Interviewer: The target is a DUF2442 domain-containing protein from Coriobacteriia: MEFEYVPAVVQAVAGPNKTVFAYFSDGKITQIDIKPKISRGGVFAALEDDSFFANALTVLNGTVAWDVSGHFDPSNCIDVDPYVVYEAPIAADPLVDAAA

The starting design is a 93-residue minibinder: SKKEKILIKLSIEALKEAVKDPNKVPESIIKIGARFVLVNGTEKEKEEIRKLLSILGLEGEDLKLYQIPEDYAIEQLSHVNNKYIKKEIKKLQ

Predicted starting complex, target first:
């Protein structure tokens, strides 16, 4: 199996039902369902809180992340493996009308 | 290579840090470290990573292997909140 780089996430937007739209540097947009990770528990259990899920969402470490410290600290965040985010279902741009 | 051997060691240390406190090492970095070792390490090193992944609950569906470029691994491991790793990573930068 050939191994390859994963493009970086450049923007993340909260979607419905614990999903996140991720915009990749190559123009791909995916929608990843976070519920399976929340169900596994551990550090992802914090994402059950709807306010934290929506308000802490950012991009760190080149991927979908949630800022735990409030200081956008790449060492102190909850994030998702960018390979998993990249392989999530392709989605249309949820911000089509946000060009203003 | 010498840089590769150092990165394997630091990747194992990063997963050990995550076992101690999962909040100190983001999952993306855990996965980068694990993949680096599973592709480049000795069988002993790979087995150690598998044990650490099992403890972390990260074995299974999310662990497709791909080669991690050394510069990318250096960058990601620099974000681990661990003094030893930060010190050793600076030597590679």
């Amino acid at each position: 199996m050939e191994f390859e780089y994963v493009p970086a996430v450049v923007q993340a937007v909260a979607g419905p039902n614990k999903t996140v739209f991720a915009y990749f540097s190559d123009g791909k947009i995916t929608q990843i369902d976070i519920k399976p990770k929340i169900s596994r528990g551990g550090v992802f259990a914090a994402l059950e809180d709807d306010s934290f899920f929506a308000n802490a969402l950012t991009v760190l470490n080149g991927t979908v992340a949630w800022d735990v410290s409030g200081h956008f600290d790449p060492s102190n965040c909850i994030d998702v493996d960018p390979y998993v985010v990249y392989e999530a279902p392709i989605a249309a741009d949820p911000l089509v009308d946000a060009a203003a | 290579s010498k840089k590769e051997k150092i990165l394997i060691k630091l990747s194992i240390e990063a997963l050990k840090e995550a076992v101690k406190d999962p909040n100190k090492v983001p999952e993306s970095i855990i996965k980068i470290g694990a993949r680096f070792v599973l592709v480049n390490g000795t069988e002993k090193e790979k087995e150690e990573i598998r044990k650490l992944l099992s403890i972390l609950g990260l074995e299974g569906e999310d662990l497709k292997l791909y080669q991690i470029p050394e510069d990318y691994a250096i960058e990601q491991l620099s974000h681990v909140n661990n003094k030893y790793i930060k010190k050793e990573i600076k030597k590679l930068q």

How does it sit on the target?

Designer: Its second helix lies against an acidic loop. Binder S28 hydrogen-bonds to target D79, while binder K31 and R35 form salt bridges with target D81. Binder E27 pairs with target K37, rests on target F44 and makes a backbone hydrogen bond to target D79. A binder loop reaches target Y5, R40 and Y83, and the fourth helix meets target N61, P74 and S75. All structures and outcomes here are computed predictions, with nothing measured in a lab.

Interviewer: Would the binder swaps P69M/Q76M strengthen its grip?

Designer: Yes, predicted binding strengthens, and this variant becomes the incumbent, the design to beat. In the fourth helix, M76 settles against target N61, which glutamine only grazed. In the loop, M69 keeps little of proline's contact with target Y5. The new packing at 76 is a plausible reason, though the swaps come together.

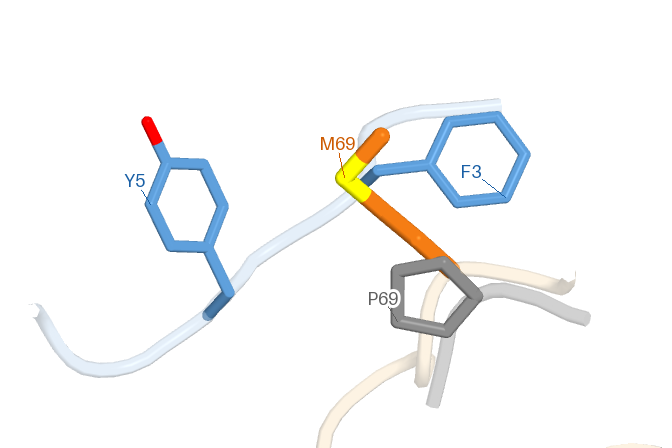
P69M beside target F3 and Y5, with the old side chain gray, the new one orange and target residues blue. Throughout, dashed lines are the polar contacts of just the one model drawn; some don't hold up in repeat predictions, and the text doesn't count them.

Interviewer: Does E61I/Q67E disrupt association with the target?

Designer: Yes, severely in the prediction, which offers no reliable bound arrangement. Isoleucine cannot keep binder E61's salt bridge to target R40, and the other swap puts a charge where binder Q67 lay against target F3. Either could hurt.

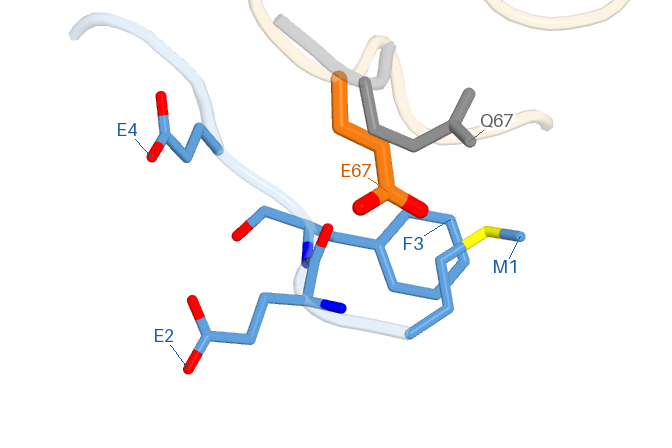
Q67E laid onto the earlier design's pose, near target M1, E2, F3 and E4.

Interviewer: Does R35K/N81D make the binder stickier?

Designer: No, it is predicted to be far less sticky. Lysine keeps the salt bridge to target D81 but loses arginine's packing against target Y83. Binder loop position 81 skims target S75 either way, while binder H79 loses its backbone hydrogen bond to that serine. Charge alone may not suffice at 35, although the added acid could also be responsible.

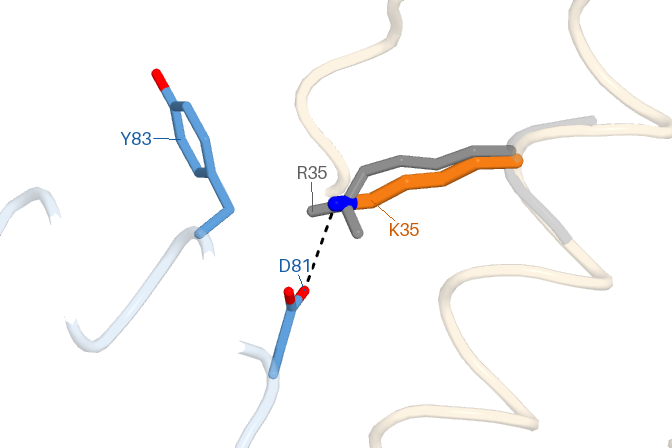
R35K with target D81 and Y83.

Interviewer: What is the expected affinity change for A73L?

Designer: None to speak of, so the incumbent stays. Neither side chain at this fourth-helix position makes lasting contact with the target, so the extra bulk apparently has nothing to grip.

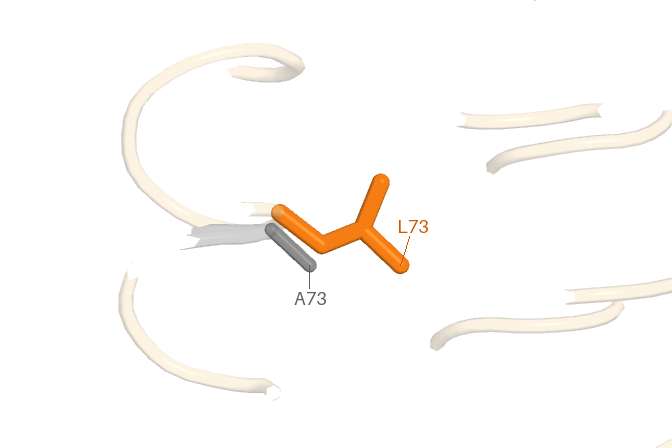
A73L, with no target residue close enough to draw.

Interviewer: Is S28G/I29T worth pursuing for binding?

Designer: No, it is predicted to bind far worse, and its placement becomes uncertain. Glycine removes the hydroxyl through which binder S28 bonds to target D79, whereas binder I29 only brushed target N61. Glycine and threonine are also poor helix formers, so the second helix may suffer.

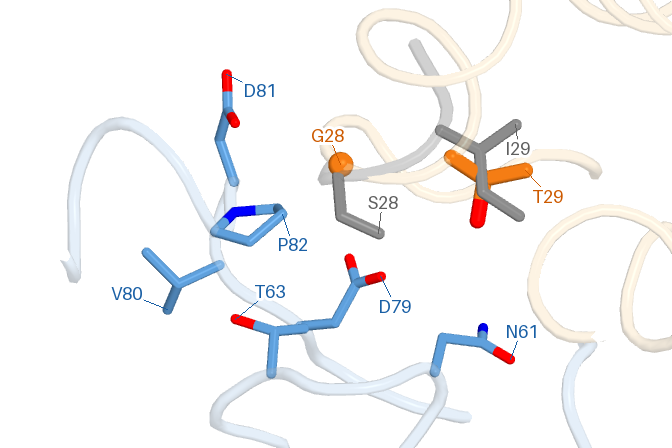
S28G/I29T among target N61, T63, D79 and D81.

Interviewer: Would R35L/E61W strengthen the grip?

Designer: No, the modelled grip weakens greatly, with no dependable docking. Binder R35 paired with target D81 and leaned on target Y83, while binder E61 paired with target R40. Hydrophobic replacements can supply neither salt bridge, which probably contributes.

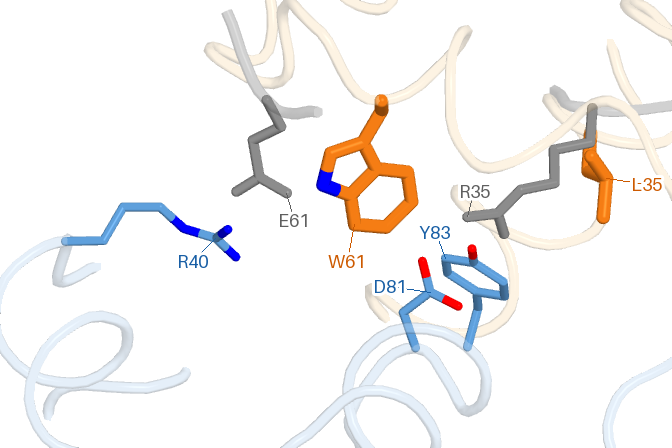
R35L/E61W laid onto the earlier design's pose, with target R40, D81 and Y83.

Interviewer: Does K31L/M69P disrupt association?

Designer: No, predicted association improves, making this the incumbent. Binder L31 still lies against target D81, without lysine's salt bridge. The restored P69 has no steady contact here, where methionine grazed target Y5, and binder E61 loses its bridge to target R40. These contacts don't explain the gain, but they suggest the charge at 31 is dispensable.

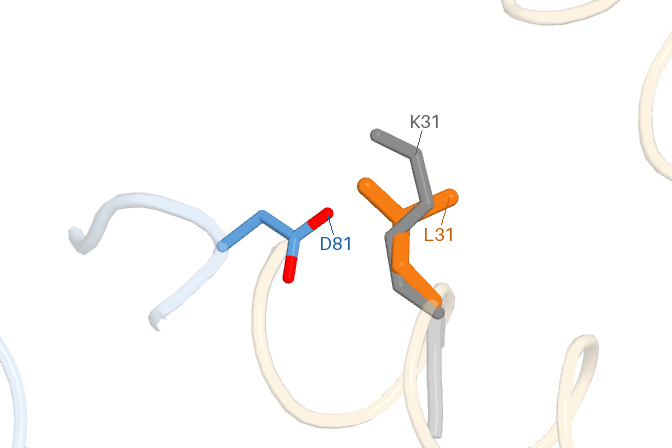
K31L beside target D81.

Interviewer: Does K64N make the binder stickier?

Designer: No, it is modelled as about equally sticky and isn't kept. This loop position trades a salt bridge with target E87 for a hydrogen bond, and binder E61 regains target R40. A neutral polar partner seems adequate for that glutamate.

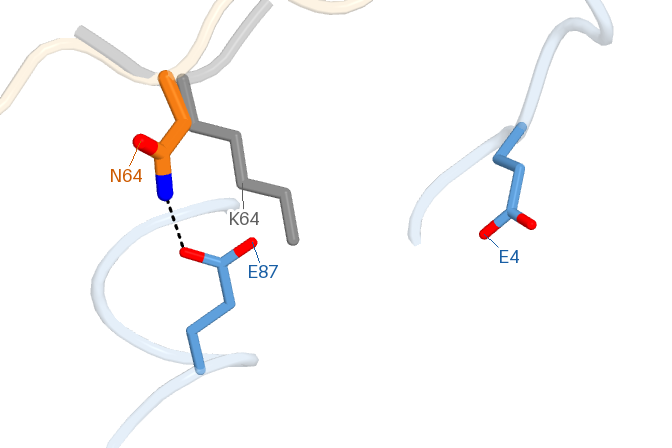
K64N with target E4 and E87.

Interviewer: What affinity change is expected for N23D/E27P?

Designer: A large predicted decrease. Binder E27 bridged to target K37 and R40 and made a backbone hydrogen bond to target D79. Proline, with neither a charge nor a backbone NH, keeps only the packing against target F44. Binder loop position 23 stays marginal near target V43, so I suspect the proline. Binder E61 recovers its bridge to target R40 without rescuing the variant.

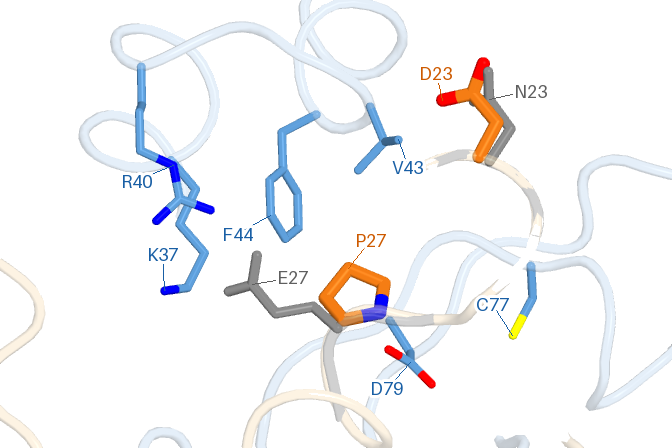
N23D/E27P with target K37, R40, V43, F44 and D79.

Interviewer: Is N23F/Y66N worth pursuing?

Designer: Not for binding, which is predicted to be unchanged. Binder F23 gains packing against target V43, while N66 gives up tyrosine's packing against target E4 and Y83 and its hydrogen bond to target E87. Other contacts shuffle, with binder I32 moving from target Y83 to target Y5. Gains and losses may cancel.

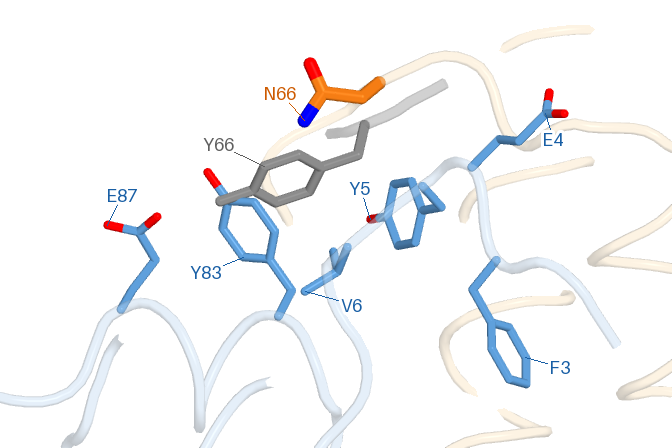
Y66N near target E4, Y5, Y83 and E87.

Interviewer: Would D71E strengthen the grip?

Designer: No, computed binding stays roughly where it was. Neither acid at this fourth-helix position holds the target steadily in this comparison. Elsewhere, binder E61 regains target R40 and binder Q67 leaves target F3. The incumbent stands.

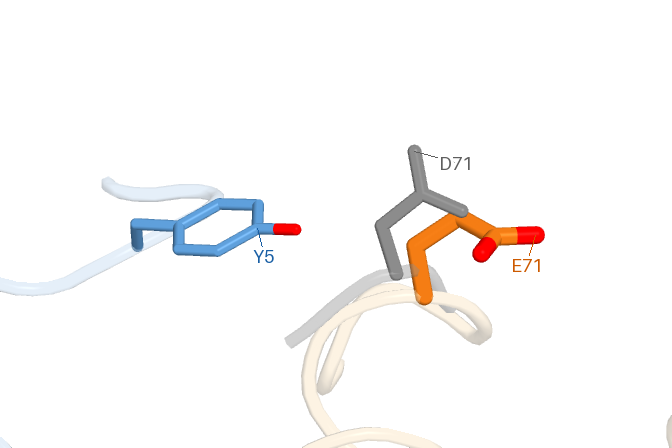
D71E near target Y5.

Interviewer: Does E4R, in the binder's first helix, disrupt association?

Designer: No, it is predicted to promote association, and it joins the incumbent. Neither residue has a persistent target contact, so there is no direct explanation. Replacing a negative charge with a positive one might suit this acidic target at a distance.

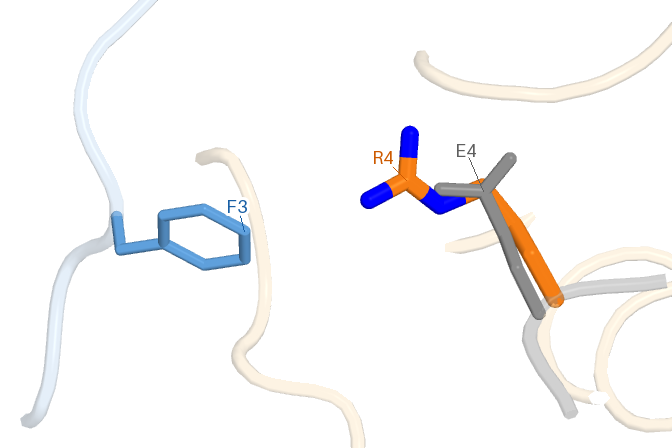
Binder E4R near target F3.

Interviewer: Does E27Q/R35M make the binder stickier?

Designer: No, it is expected to be much less sticky, and no trustworthy complex emerges. Both swaps keep similar lengths but remove charge, one facing target K37 and R40, the other target D81. That points to those salt bridges, without showing which side matters more.

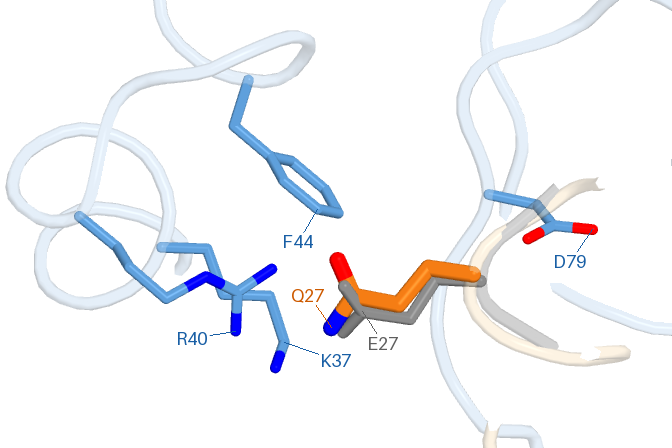
E27Q laid onto the earlier design's pose, with target K37, R40, F44 and D79.

Interviewer: What is the expected affinity change for Y72W/M76H?

Designer: A predicted decrease. In the fourth helix, binder Y72 nestled against target V6 and Y83, whereas the larger tryptophan meets target A8. Binder H76 keeps contact with target N61 and adds a hydrogen bond to its backbone. Losing the tyrosine's fit may outweigh that bond and some new packing elsewhere, though neither swap is isolated.

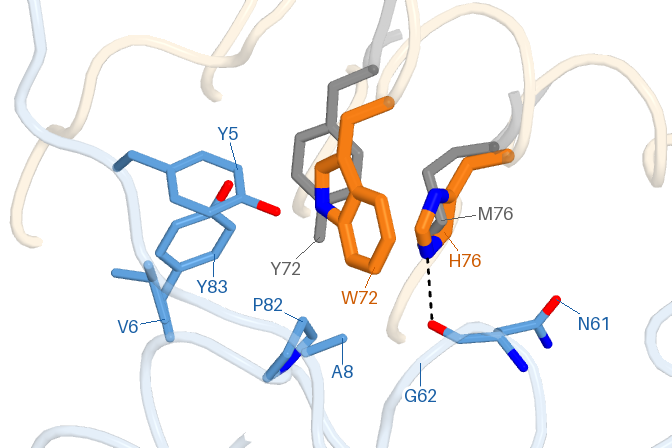
Y72W/M76H with target V6, A8, N61 and Y83.

Interviewer: Is L65F/Y66D worth pursuing?

Designer: Not for binding, as the prediction hardly moves. Binder L65 only grazed target M1, while F65 lies against target Y5, and D66 loses the tyrosine's contacts. Binder I32, I68 and Y72 all leave target Y83, but binder I32 and R35 pick up target Y5. That rearrangement may compensate, even with binder E61 near the like-charged target D81.

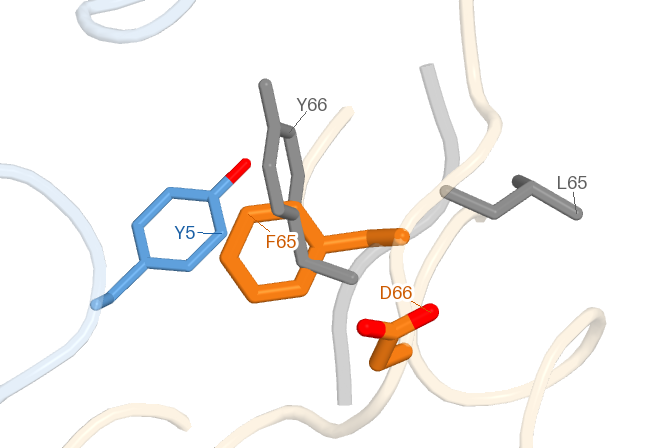
L65F/Y66D beside target Y5, with the old binder laid onto the new pose.

Interviewer: Would P69A strengthen the grip?

Designer: No, it weakens the predicted grip. In the current incumbent, binder P69 sits against target F3, E4 and Y5. Alanine keeps only the last, and binder Y72 loses target Y83. Proline's ring probably provides surface and shapes the loop, although methionine was tolerated alongside Q76M, so context may matter.

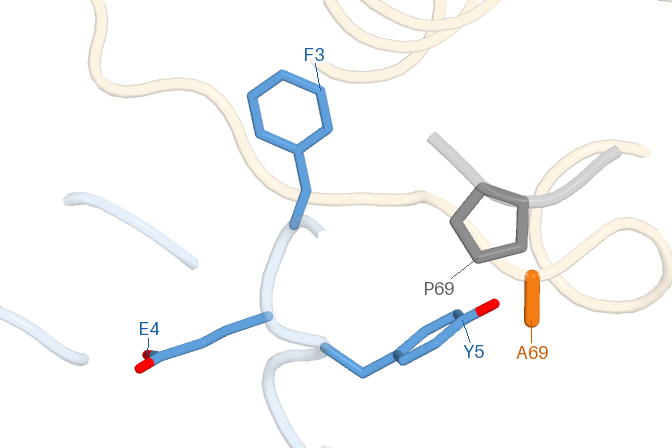
P69A with target F3, E4 and Y5.

Interviewer: Does I68S disrupt association?

Designer: Yes, modelled association falls sharply. This loop isoleucine lay against target Y83. Serine hydrogen-bonds to it instead, and binder I32 and Y72 lose it too, with I32 shifting to target P82. A small polar group seems a poor substitute in this hydrophobic cluster, and unlike L65F/Y66D, it brings no new packing against target Y5.

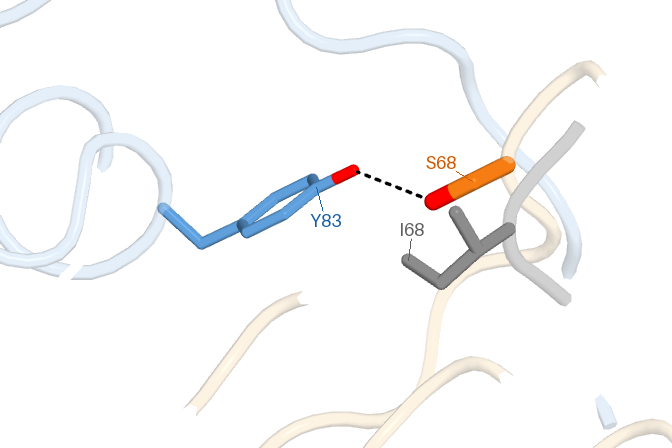
I68S beside target Y83.

Interviewer: Which design comes out best overall?

Designer: The one carrying E4R/K31L/Q76M, with proline back at 69. It is predicted to bind far better than the start, with a confidently modelled interface: SKKRKILIKLSIEALKEAVKDPNKVPESIILIGARFVLVNGTEKEKEEIRKLLSILGLEGEDLKLYQIPEDYAIEMLSHVNNKYIKKEIKKLQ

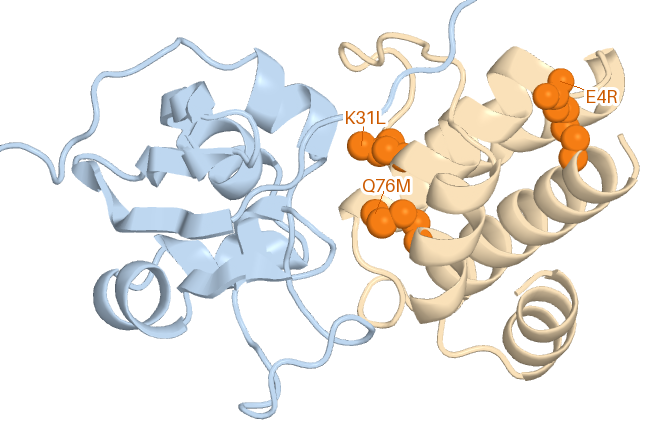
The final complex, with the target pale blue, the binder pale orange and side chains that differ from the start as orange spheres.

Interviewer: So what does this target want from a binder?

Designer: The predictions favor polar anchors on the second helix: glutamate at 27 for target K37 and R40, serine at 28 for target D79, and arginine at 35 for target D81 and Y83. That evidence comes from paired swaps. They also favor hydrophobic packing around target Y83 from binder I32, I68 and Y72, and proline at 69 against the target's N-terminal stretch, with single swaps supporting 68 and 69.

Leucine at 31 and methionine at 76 suit the predicted interface, though each arrives with another swap, while arginine at 4 helps by itself. Binder positions 64, 71 and 73 tolerate the swaps tried, as does 66 when new packing appears elsewhere. The predictions argue against stripping the anchors of their charges or hydroxyl, shrinking 69 to alanine, or trading the hydrophobic bulk at 68 for a hydrogen bond.